Client: The target is a MerR-family DNA-binding transcriptional regulator from Actinomycetes: MRIGELARRTGVSRRSLRYYEQHGLLHARRGGNDWRDYDEPAVERVRAIAELLASGLTLDGVKELVPCLDDHDRERCADPDLPKRTYRARLADVETRLAALQDTRDRLKGKLSAIR

The starting binder is a nanobody: QLQLVESGGGLVQAGGSMRLSCAASRYIFLYIVGWHRQAPGKQRELVAKIILYKTDYADSVKGRFTISRDNTKNTVYLQMNSLKVEDTAVYYCAARGVSRREPYWGQGTQVTVSS

Modelled complex:
């Protein structure tokens, strides 16, 4: 299938699909005249990538899990610590950012209350 | 190899409930896991599947069946409520990687719904 059909079937924009491809998460086969062709497994792969991103992971976090989507490293993929470590690292980063935003909020509240 | 063992099938009256279990030999969080069924003389059909956090159901079972996963037990469940005679089939658990076309299959468990 072409990129347009893949986008329609997955609900993922063409721009996002090209972004996944640029980052090695998605591969097209080259047909005659060098056009891109995606197979049926690509639909499920794109849906899985999108689901992982929607769960709060970054693209870097998704890249840690991508070999398991391909079943290339069965021993690593059978390790529950792999996805747990990925989510814990993301959660720690999000918690740090939340604390910084809360601090900024408190400073703004202080400045606002001091303005006549 | 990933091994799948179904259990929980049997005889149930129409309108009743039943829960099927699919125990996997390995951690299955990143696998597509599905329940399929095959009635006598019919083709095997997808009933429900789960991948990561998303579930999908065949129209014939929506609102009556629920697929779920317990990652600590490497087990996927199919809760079947409001059972009908037409739900009578052998139910199979299937698991595959996203890019792999051929799933691992369990042996199947018989579900018989009597009127």
């Amino acid at each position: 299938m072409r990129i347009g059909e893949l986008a329609r079937r997955t609900g993922v924009s063409r721009r996002s699909l090209r972004y996944y491809e640029q980052h090695g998460l998605l591969h097209a086969r080259r047909g005659g005249n060098d056009w891109r062709d995606y197979d049926e497994p690509a639909v499920e792969r794109v849906r899985a990538i999108a689901e992982l991103l929607a769960s709060g992971l970054t693209l870097d976090g998704v890249k840690e899990l991508v070999p398991c989507l391909d079943d290339h490293d069965r021993e690593r993929c059978a390790d529950p610590d792999l996805p747990k470590r990925t989510y814990r690292a993301r959660l720690a980063d999000v918690e740090t950012r939340l604390a910084a935003l809360q601090d900024t909020r408190d400073r703004l509240k202080g400045k606002l209350s001091a303005i006549r | 190899q990933l091994q799948l063992v179904e259990s929980g099938g049997g005889l149930v009256q129409a309108g009743g409930s039943m829960r099927l279990s699919c125990a996997a030999s390995r951690y299955i969080f990143l696998y597509i896991v599905g329940w399929h069924r095959q009635a006598p003389g019919k083709q095997r059909e997808l009933v429900a599947k789960i991948i990561l956090y998303k579930t999908d159901y065949a129209d014939s079972v929506k609102g009556r069946f629920t697929i779920s996963r317990d990652n600590t037990k490497n087990t996927v469940y199919l809760q079947m409520n409001s059972l009908k005679v037409e739900d009578t089939a052998v139910y199979y658990c299937a698991a595959r990687g996203v890019s792999r076309r051929e799933p691992y299959w369990g042996q199947g468990t018989q579900v018989t719904v009597s009127s």

How does it sit on the target?

Consultant: All the structures and outcomes here are computed, and no experiment supports them. Numbering runs sequentially along each chain, without an antibody scheme.

In the binder's CDR1, R26, Y27 and F29 cover the target's A78, P80 and P83, while L30 meets target C68. In CDR2, binder L52 and Y53 lie along the helix carrying target A48, E51 and L52, and binder K49 forms a salt bridge with target E44. In CDR3, binder V98 makes a backbone hydrogen bond with target L69.

Client: Round one is L52Y, at the binder leucine resting on target A48, E51 and L52. What happens?

Consultant: It scores far below the start, which remains the current lead. No reliable pose emerges, so I can only infer that the aromatic ring is too bulky for this spot.

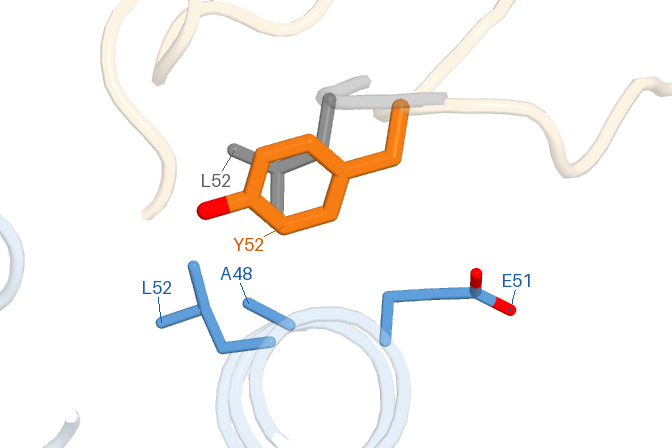
L52Y beside target A48, E51 and L52, with the old side chain gray, the new one orange and target residues blue. The close-ups each come from a single predicted structure, whose polar contacts are dashed; only those that persist from model to model count as bonds in the text.

Client: Round two pairs L52W, at that same leucine, with R96F in CDR3, where the arginine grazes target E44.

Consultant: The pair is predicted to diminish binding sharply, and the binder cannot be placed with confidence. An oversized ring at position 52 is again plausible, but R96F may share the blame.

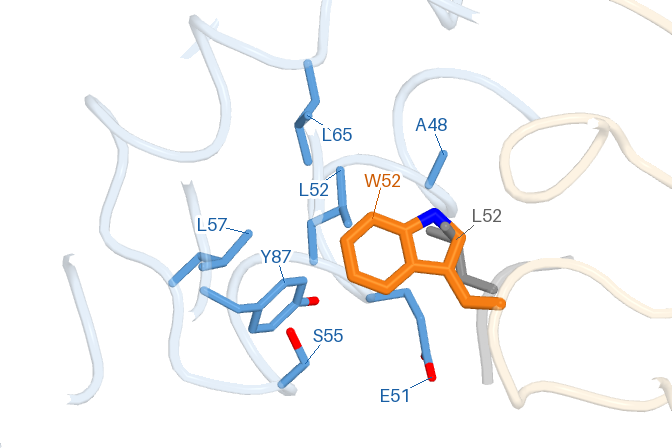
L52W, laid onto the earlier design's pose, with target A48, E51, L52, S55, L57, L65 and Y87.

Client: What about Y31Q in round three? That CDR1 tyrosine only brushes target D71.

Consultant: It comes out about level and is not kept. The glutamine hydrogen-bonds to target H72 and the backbone of target C68, while binder Y53 loses its hold on target S55 and Y87. The gains and losses may cancel.

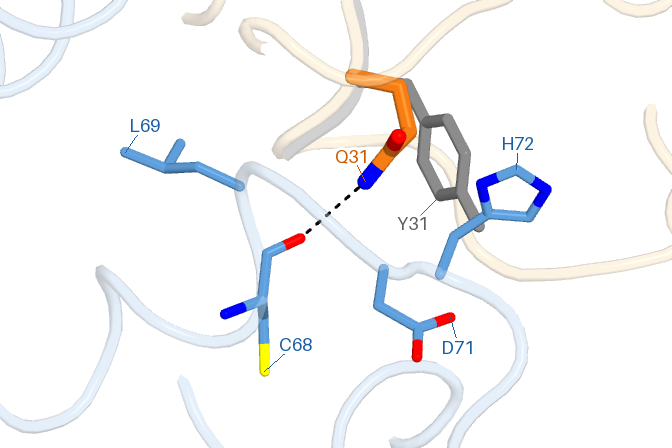
Y31Q with target C68, L69, D71 and H72.

Client: Round four is Y53S in CDR2. The tyrosine lies against target E51, S55 and Y87, and hydrogen-bonds to Y87.

Consultant: This is expected to help, and it becomes the current lead. Serine gives up target S55 and Y87 but hydrogen-bonds to target E51 through both backbone and side chain. Binder L30 also reaches target L65. A small polar residue probably lets the loop settle against the helix.

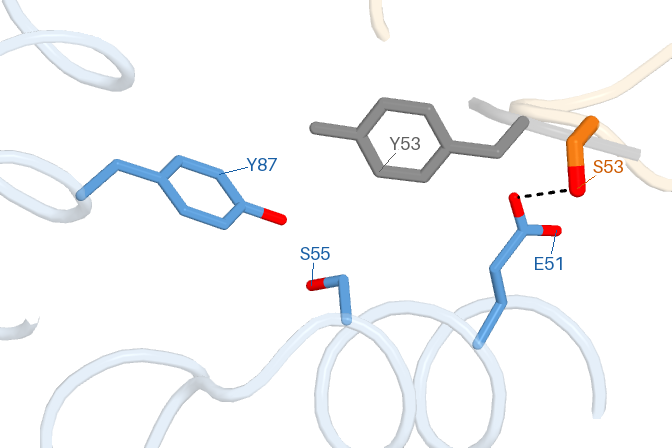
Y53S with target E51, S55 and Y87.

Client: Round five combines Y31E and K54Q. Binder Y31 now has no consistent partner, and K54, in CDR2, leans on target R47.

Consultant: Together they score above the current lead, and both carry forward. Binder E31 touches target H72, while Q54 stays against target R47 and adds a hydrogen bond to target E51. Binder F29 gains target L65, and binder R96 forms a salt bridge with target E44. Removing a positive charge beside an arginine makes chemical sense, though neither mutation can be credited alone.

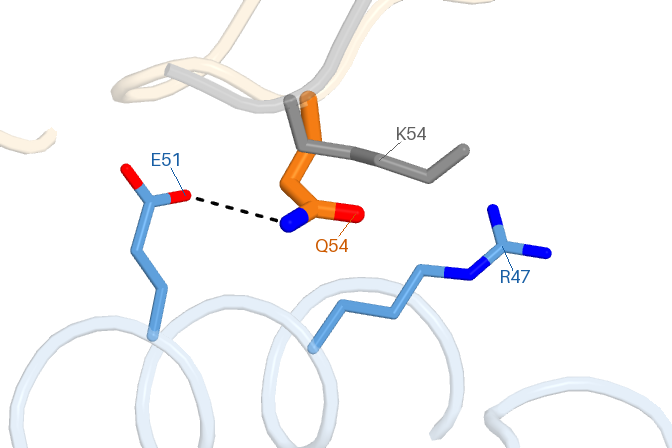
K54Q with target R47 and E51.

Client: Round six tries R96K, at the CDR3 arginine now paired with target E44.

Consultant: Predicted binding hardly moves, so arginine stays. The shorter lysine holds no lasting contact with the target, which suggests that this salt bridge contributes little.

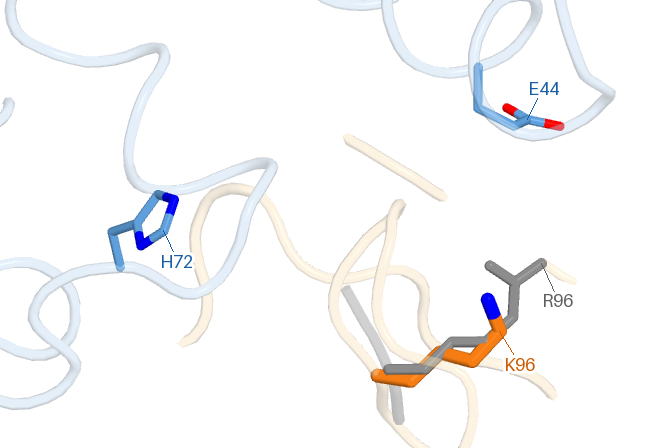
R96K with target E44 and H72.

Client: And E31H in round seven, where the glutamate sits against target H72?

Consultant: That is roughly a tie, and E31 remains. Histidine touches the same target residue, while binder F29 slips off target L65. Position 31 seems to accept quite different polar side chains.

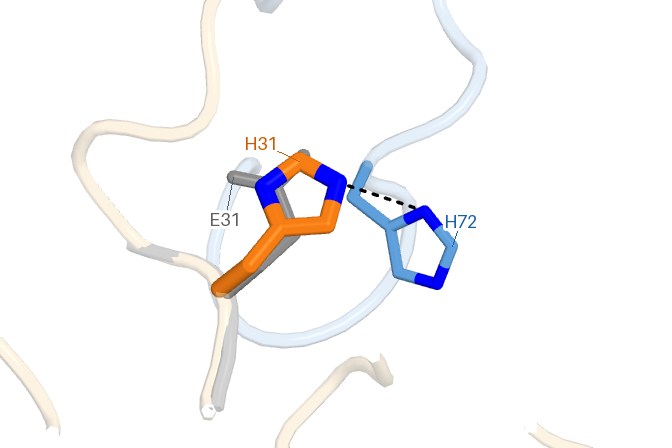
E31H with target H72.

Client: Round eight is Y27R. This CDR1 tyrosine spreads over target A78, P80 and P83.

Consultant: The mutation is expected to hurt and is dropped. Arginine keeps target P80 and hydrogen-bonds to its backbone, but loses A78 and P83 and brings its charge near target K84. Elsewhere, binder F29 and L30 gain target L52, and binder R100 leaves target P41. A flat ring likely suits this proline-rich surface better than a flexible, positive side chain.

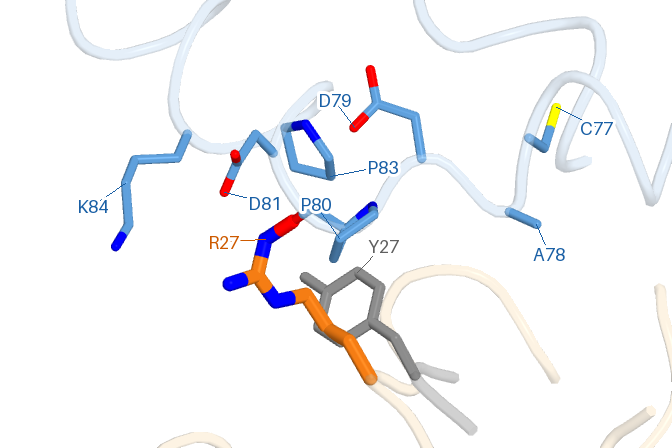
Y27R with target C77, A78, D79, P80, D81, P83 and K84.

Client: Round nine is I51L in CDR2, where the isoleucine only skims target A48, E51 and L69.

Consultant: It is predicted to boost binding and joins the current lead. Leucine nestles against target E44 and A48, perhaps because branching farther from the backbone fits the helix better. Binder R26 also touches target A78, though it now lies near the like-charged target R74, as binder E31 does near target D71.

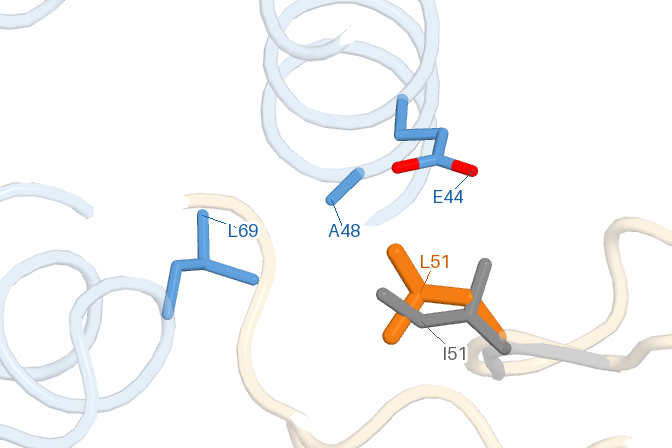
I51L with target E44, A48 and L69.

Client: Round ten tries R26K, at that CDR1 arginine beside target A78 and R74.

Consultant: There is no real difference, and the current lead stands. Lysine keeps target A78 and avoids the close approach to R74, but binder Y104 loses its contact with that arginine. Any relief from repulsion may be offset by the loss.

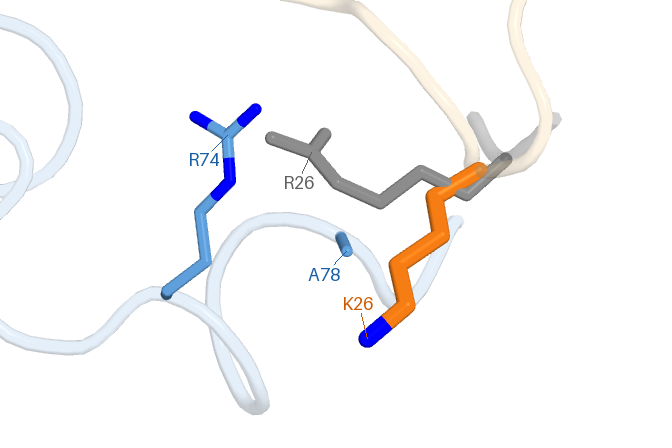
R26K with target R74 and A78.

Client: In round eleven, L30V changes a CDR1 leucine that touches target L52, L65, C68 and L69. How does it fare?

Consultant: It scores below the current lead, so leucine stays. Valine retains target C68 and L69 but loses L52 and L65, and binder Y27 comes away from target A78. Valine is probably too short to span this hydrophobic patch.

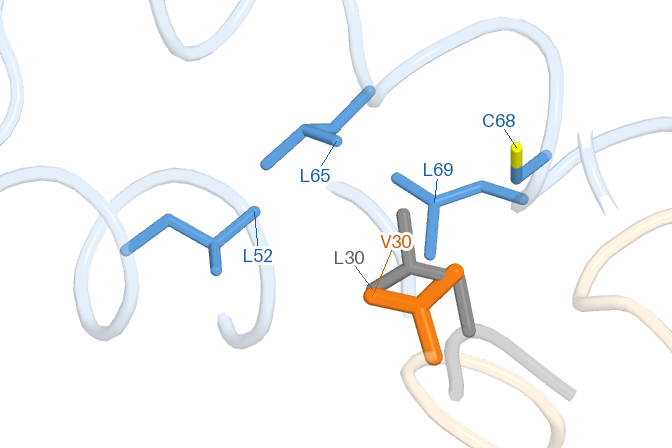
L30V with target L52, L65, C68 and L69.

Client: Round twelve combines L52I and Q54R. The binder's leucine rests on target A48, E51 and L52, and its glutamine touches target R47 and hydrogen-bonds to target E51.

Consultant: This variant scores far below the current lead. Isoleucine keeps the same neighbours. Binder R54 makes a backbone hydrogen bond to target E51 but puts a positive charge against target R47. Binder L51 loses target A48, binder R96 loses its salt bridge, and binder D56 approaches the like-charged target E44. Repulsion is a likely contributor, although the mutations are not separated here.

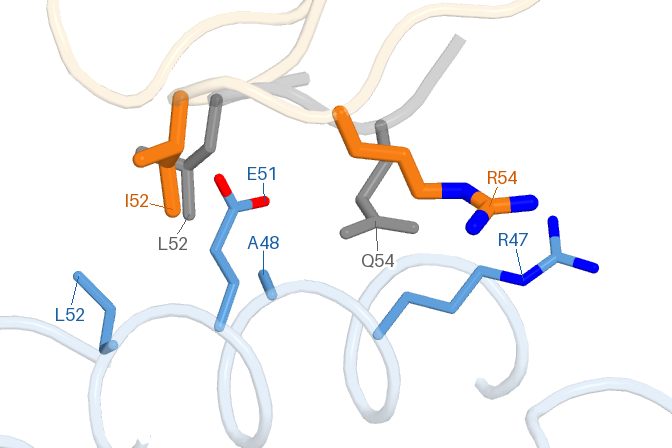
L52I and Q54R with target R47, A48, E51 and L52.

Client: Round thirteen pairs L52I, at that same helix contact, with Y27N, at the tyrosine covering target A78, P80 and P83.

Consultant: The combination is predicted to diminish binding, and neither mutation is kept. Isoleucine again preserves the leucine's partners, while asparagine holds only target P80. Binder F29 gains target Y87, but binder L30 loses target C68 and binder Q54 loses its hydrogen bond to target E51. Reduced coverage of the prolines would fit the Y27R result, though L52I could also carry a cost.

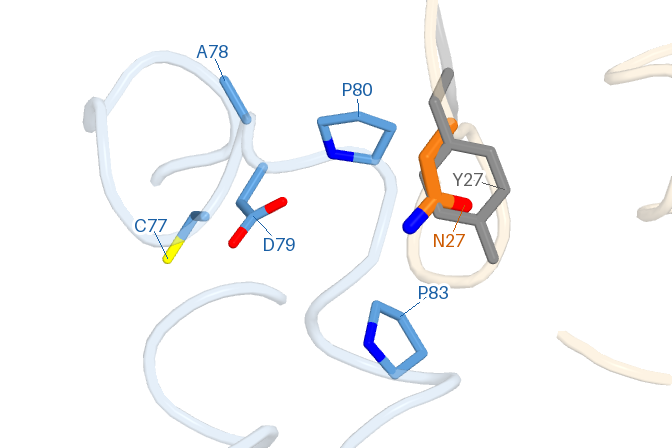
Y27N with target C77, A78, D79, P80 and P83.

Client: Round fourteen is F29T, at the CDR1 phenylalanine lying on target P83.

Consultant: That is expected to hurt, so phenylalanine remains. Threonine finds no stable partner, and binder Y27 loses target A78. Binder R26 and E31 trade their like-charge neighbours for contacts with target H72, and binder Y104 hydrogen-bonds to target D73. Those gains apparently cannot replace the ring's nonpolar contact.

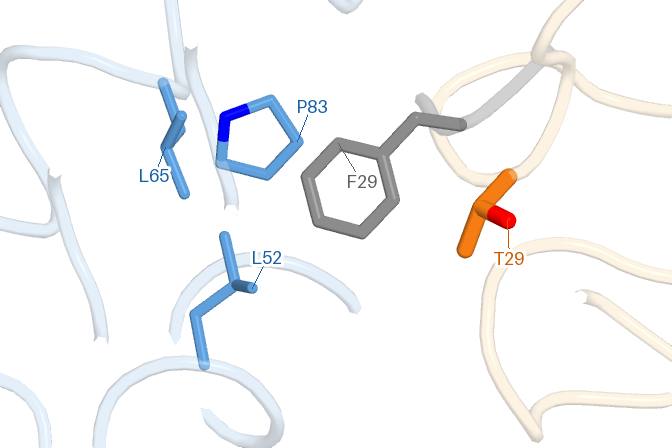
F29T with target L52, L65 and P83.

Client: What does L51K do in round fifteen? The binder's leucine sits against target E44 and A48.

Consultant: It is predicted to diminish binding severely and is discarded. There is no trustworthy pose to read contacts from. Lysine might seem a good partner for target E44, but burying its charge beside target A48 may cost more than a salt bridge could return.

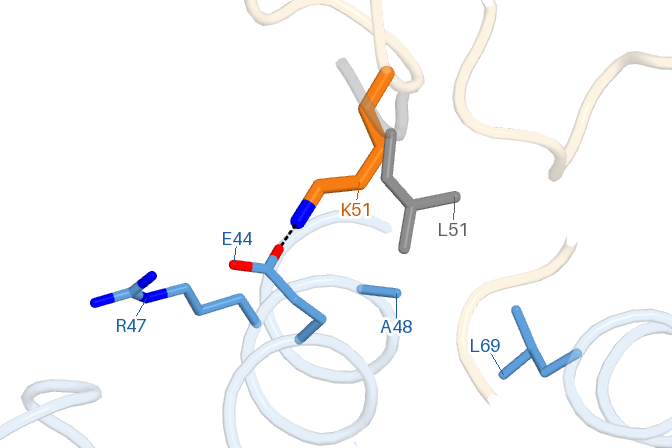
L51K with target E44, R47, A48 and L69.

Client: Round sixteen is D56S. This CDR2 aspartate forms a salt bridge with target R47.

Consultant: The result is essentially unchanged, and D56 stays. Serine makes no persistent contact, and binder L51 also loses target E44 and A48. The contacts don't explain why this costs so little, which also calls for caution about my explanation of I51L.

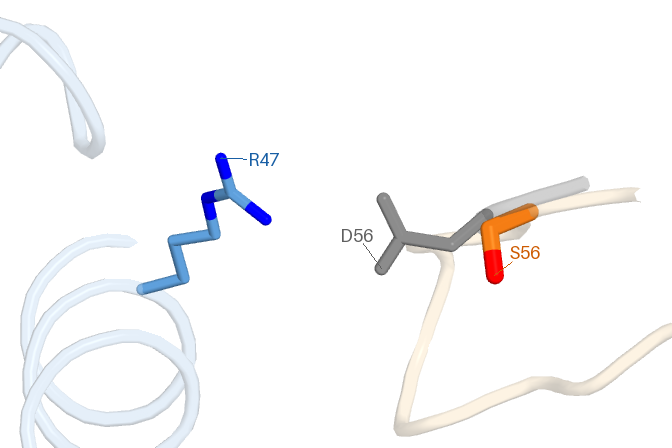
D56S with target R47.

Client: Round seventeen brings R26Y and Y104F. Binder R26 touches target A78 near target R74, and Y104, in CDR3, lies against that same arginine.

Consultant: The variant scores about even with the current lead and is not adopted. Binder Y26 keeps target A78, F104 makes only glancing contact with target R74, and binder L2 moves against R74. Both positions appear tolerant, though opposing effects could be hidden.

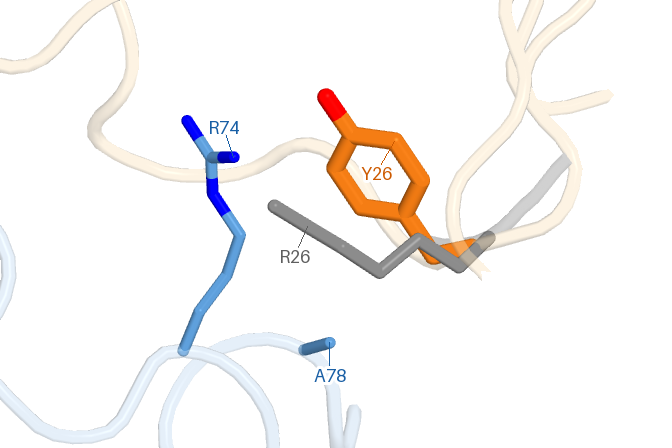
R26Y with target R74 and A78.

Client: Round eighteen tries L52Y on the current lead, whose leucine still meets target A48, E51 and L52.

Consultant: It scores far below the current lead, and leucine is retained. This time there is a pose: tyrosine touches target E51 and L52 and hydrogen-bonds to target Y87, but loses target A48. The ring probably cannot sit where leucine does, and the new bond seems poor compensation.

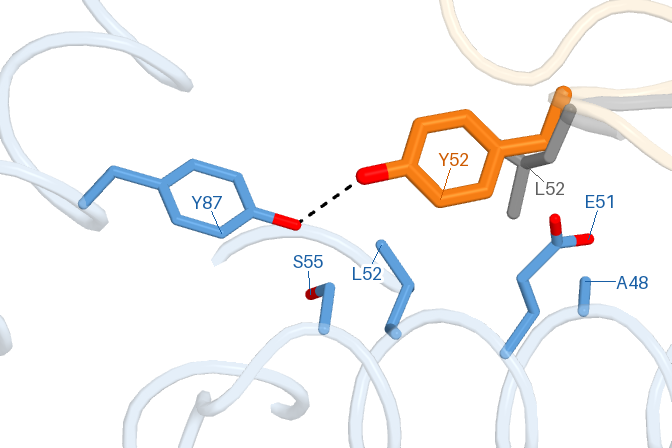
L52Y with target A48, E51, L52, S55 and Y87.

Client: Which design comes out best overall?

Consultant: The one from round nine, carrying Y31E, I51L, Y53S and K54Q. It scores far above the start, with moderate confidence in its predicted interface. Its sequence is: QLQLVESGGGLVQAGGSMRLSCAASRYIFLEIVGWHRQAPGKQRELVAKILLSQTDYADSVKGRFTISRDNTKNTVYLQMNSLKVEDTAVYYCAARGVSRREPYWGQGTQVTVSS

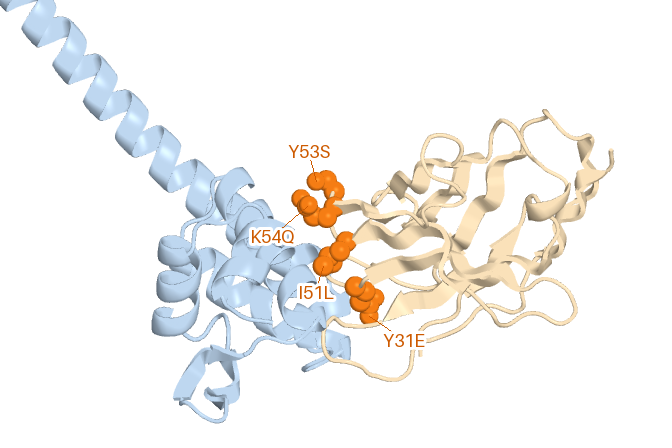
The whole final complex, with the target pale blue, the binder pale orange and side chains that differ from the start as orange spheres.

Client: So what does this target want from a binder?

Consultant: The predictions favor well-fitted nonpolar side chains with polar residues alongside. In the binder's CDR2, that means leucines at 51 and 52 against the helix around target A48, then a small serine at 53 and a neutral glutamine at 54 that hydrogen-bond to target E51. The glutamine's benefit is seen only together with Y31E.

In CDR1, they favor aromatic rings at 27 and 29 over the target's P80 and P83 region, and a leucine at 30 long enough to span target L52, L65, C68 and L69. Binder I32, K49 and V98 also meet the target around E44, but no round tests them.

Binder positions 26, 31, 56, 96 and 104 look more forgiving, even where a salt bridge is lost. The predictions argue against large rings at binder position 52, lysine at 51, a shorter side chain at 30, removing the rings at 27 or 29, and probably a positive charge at 54 facing target R47.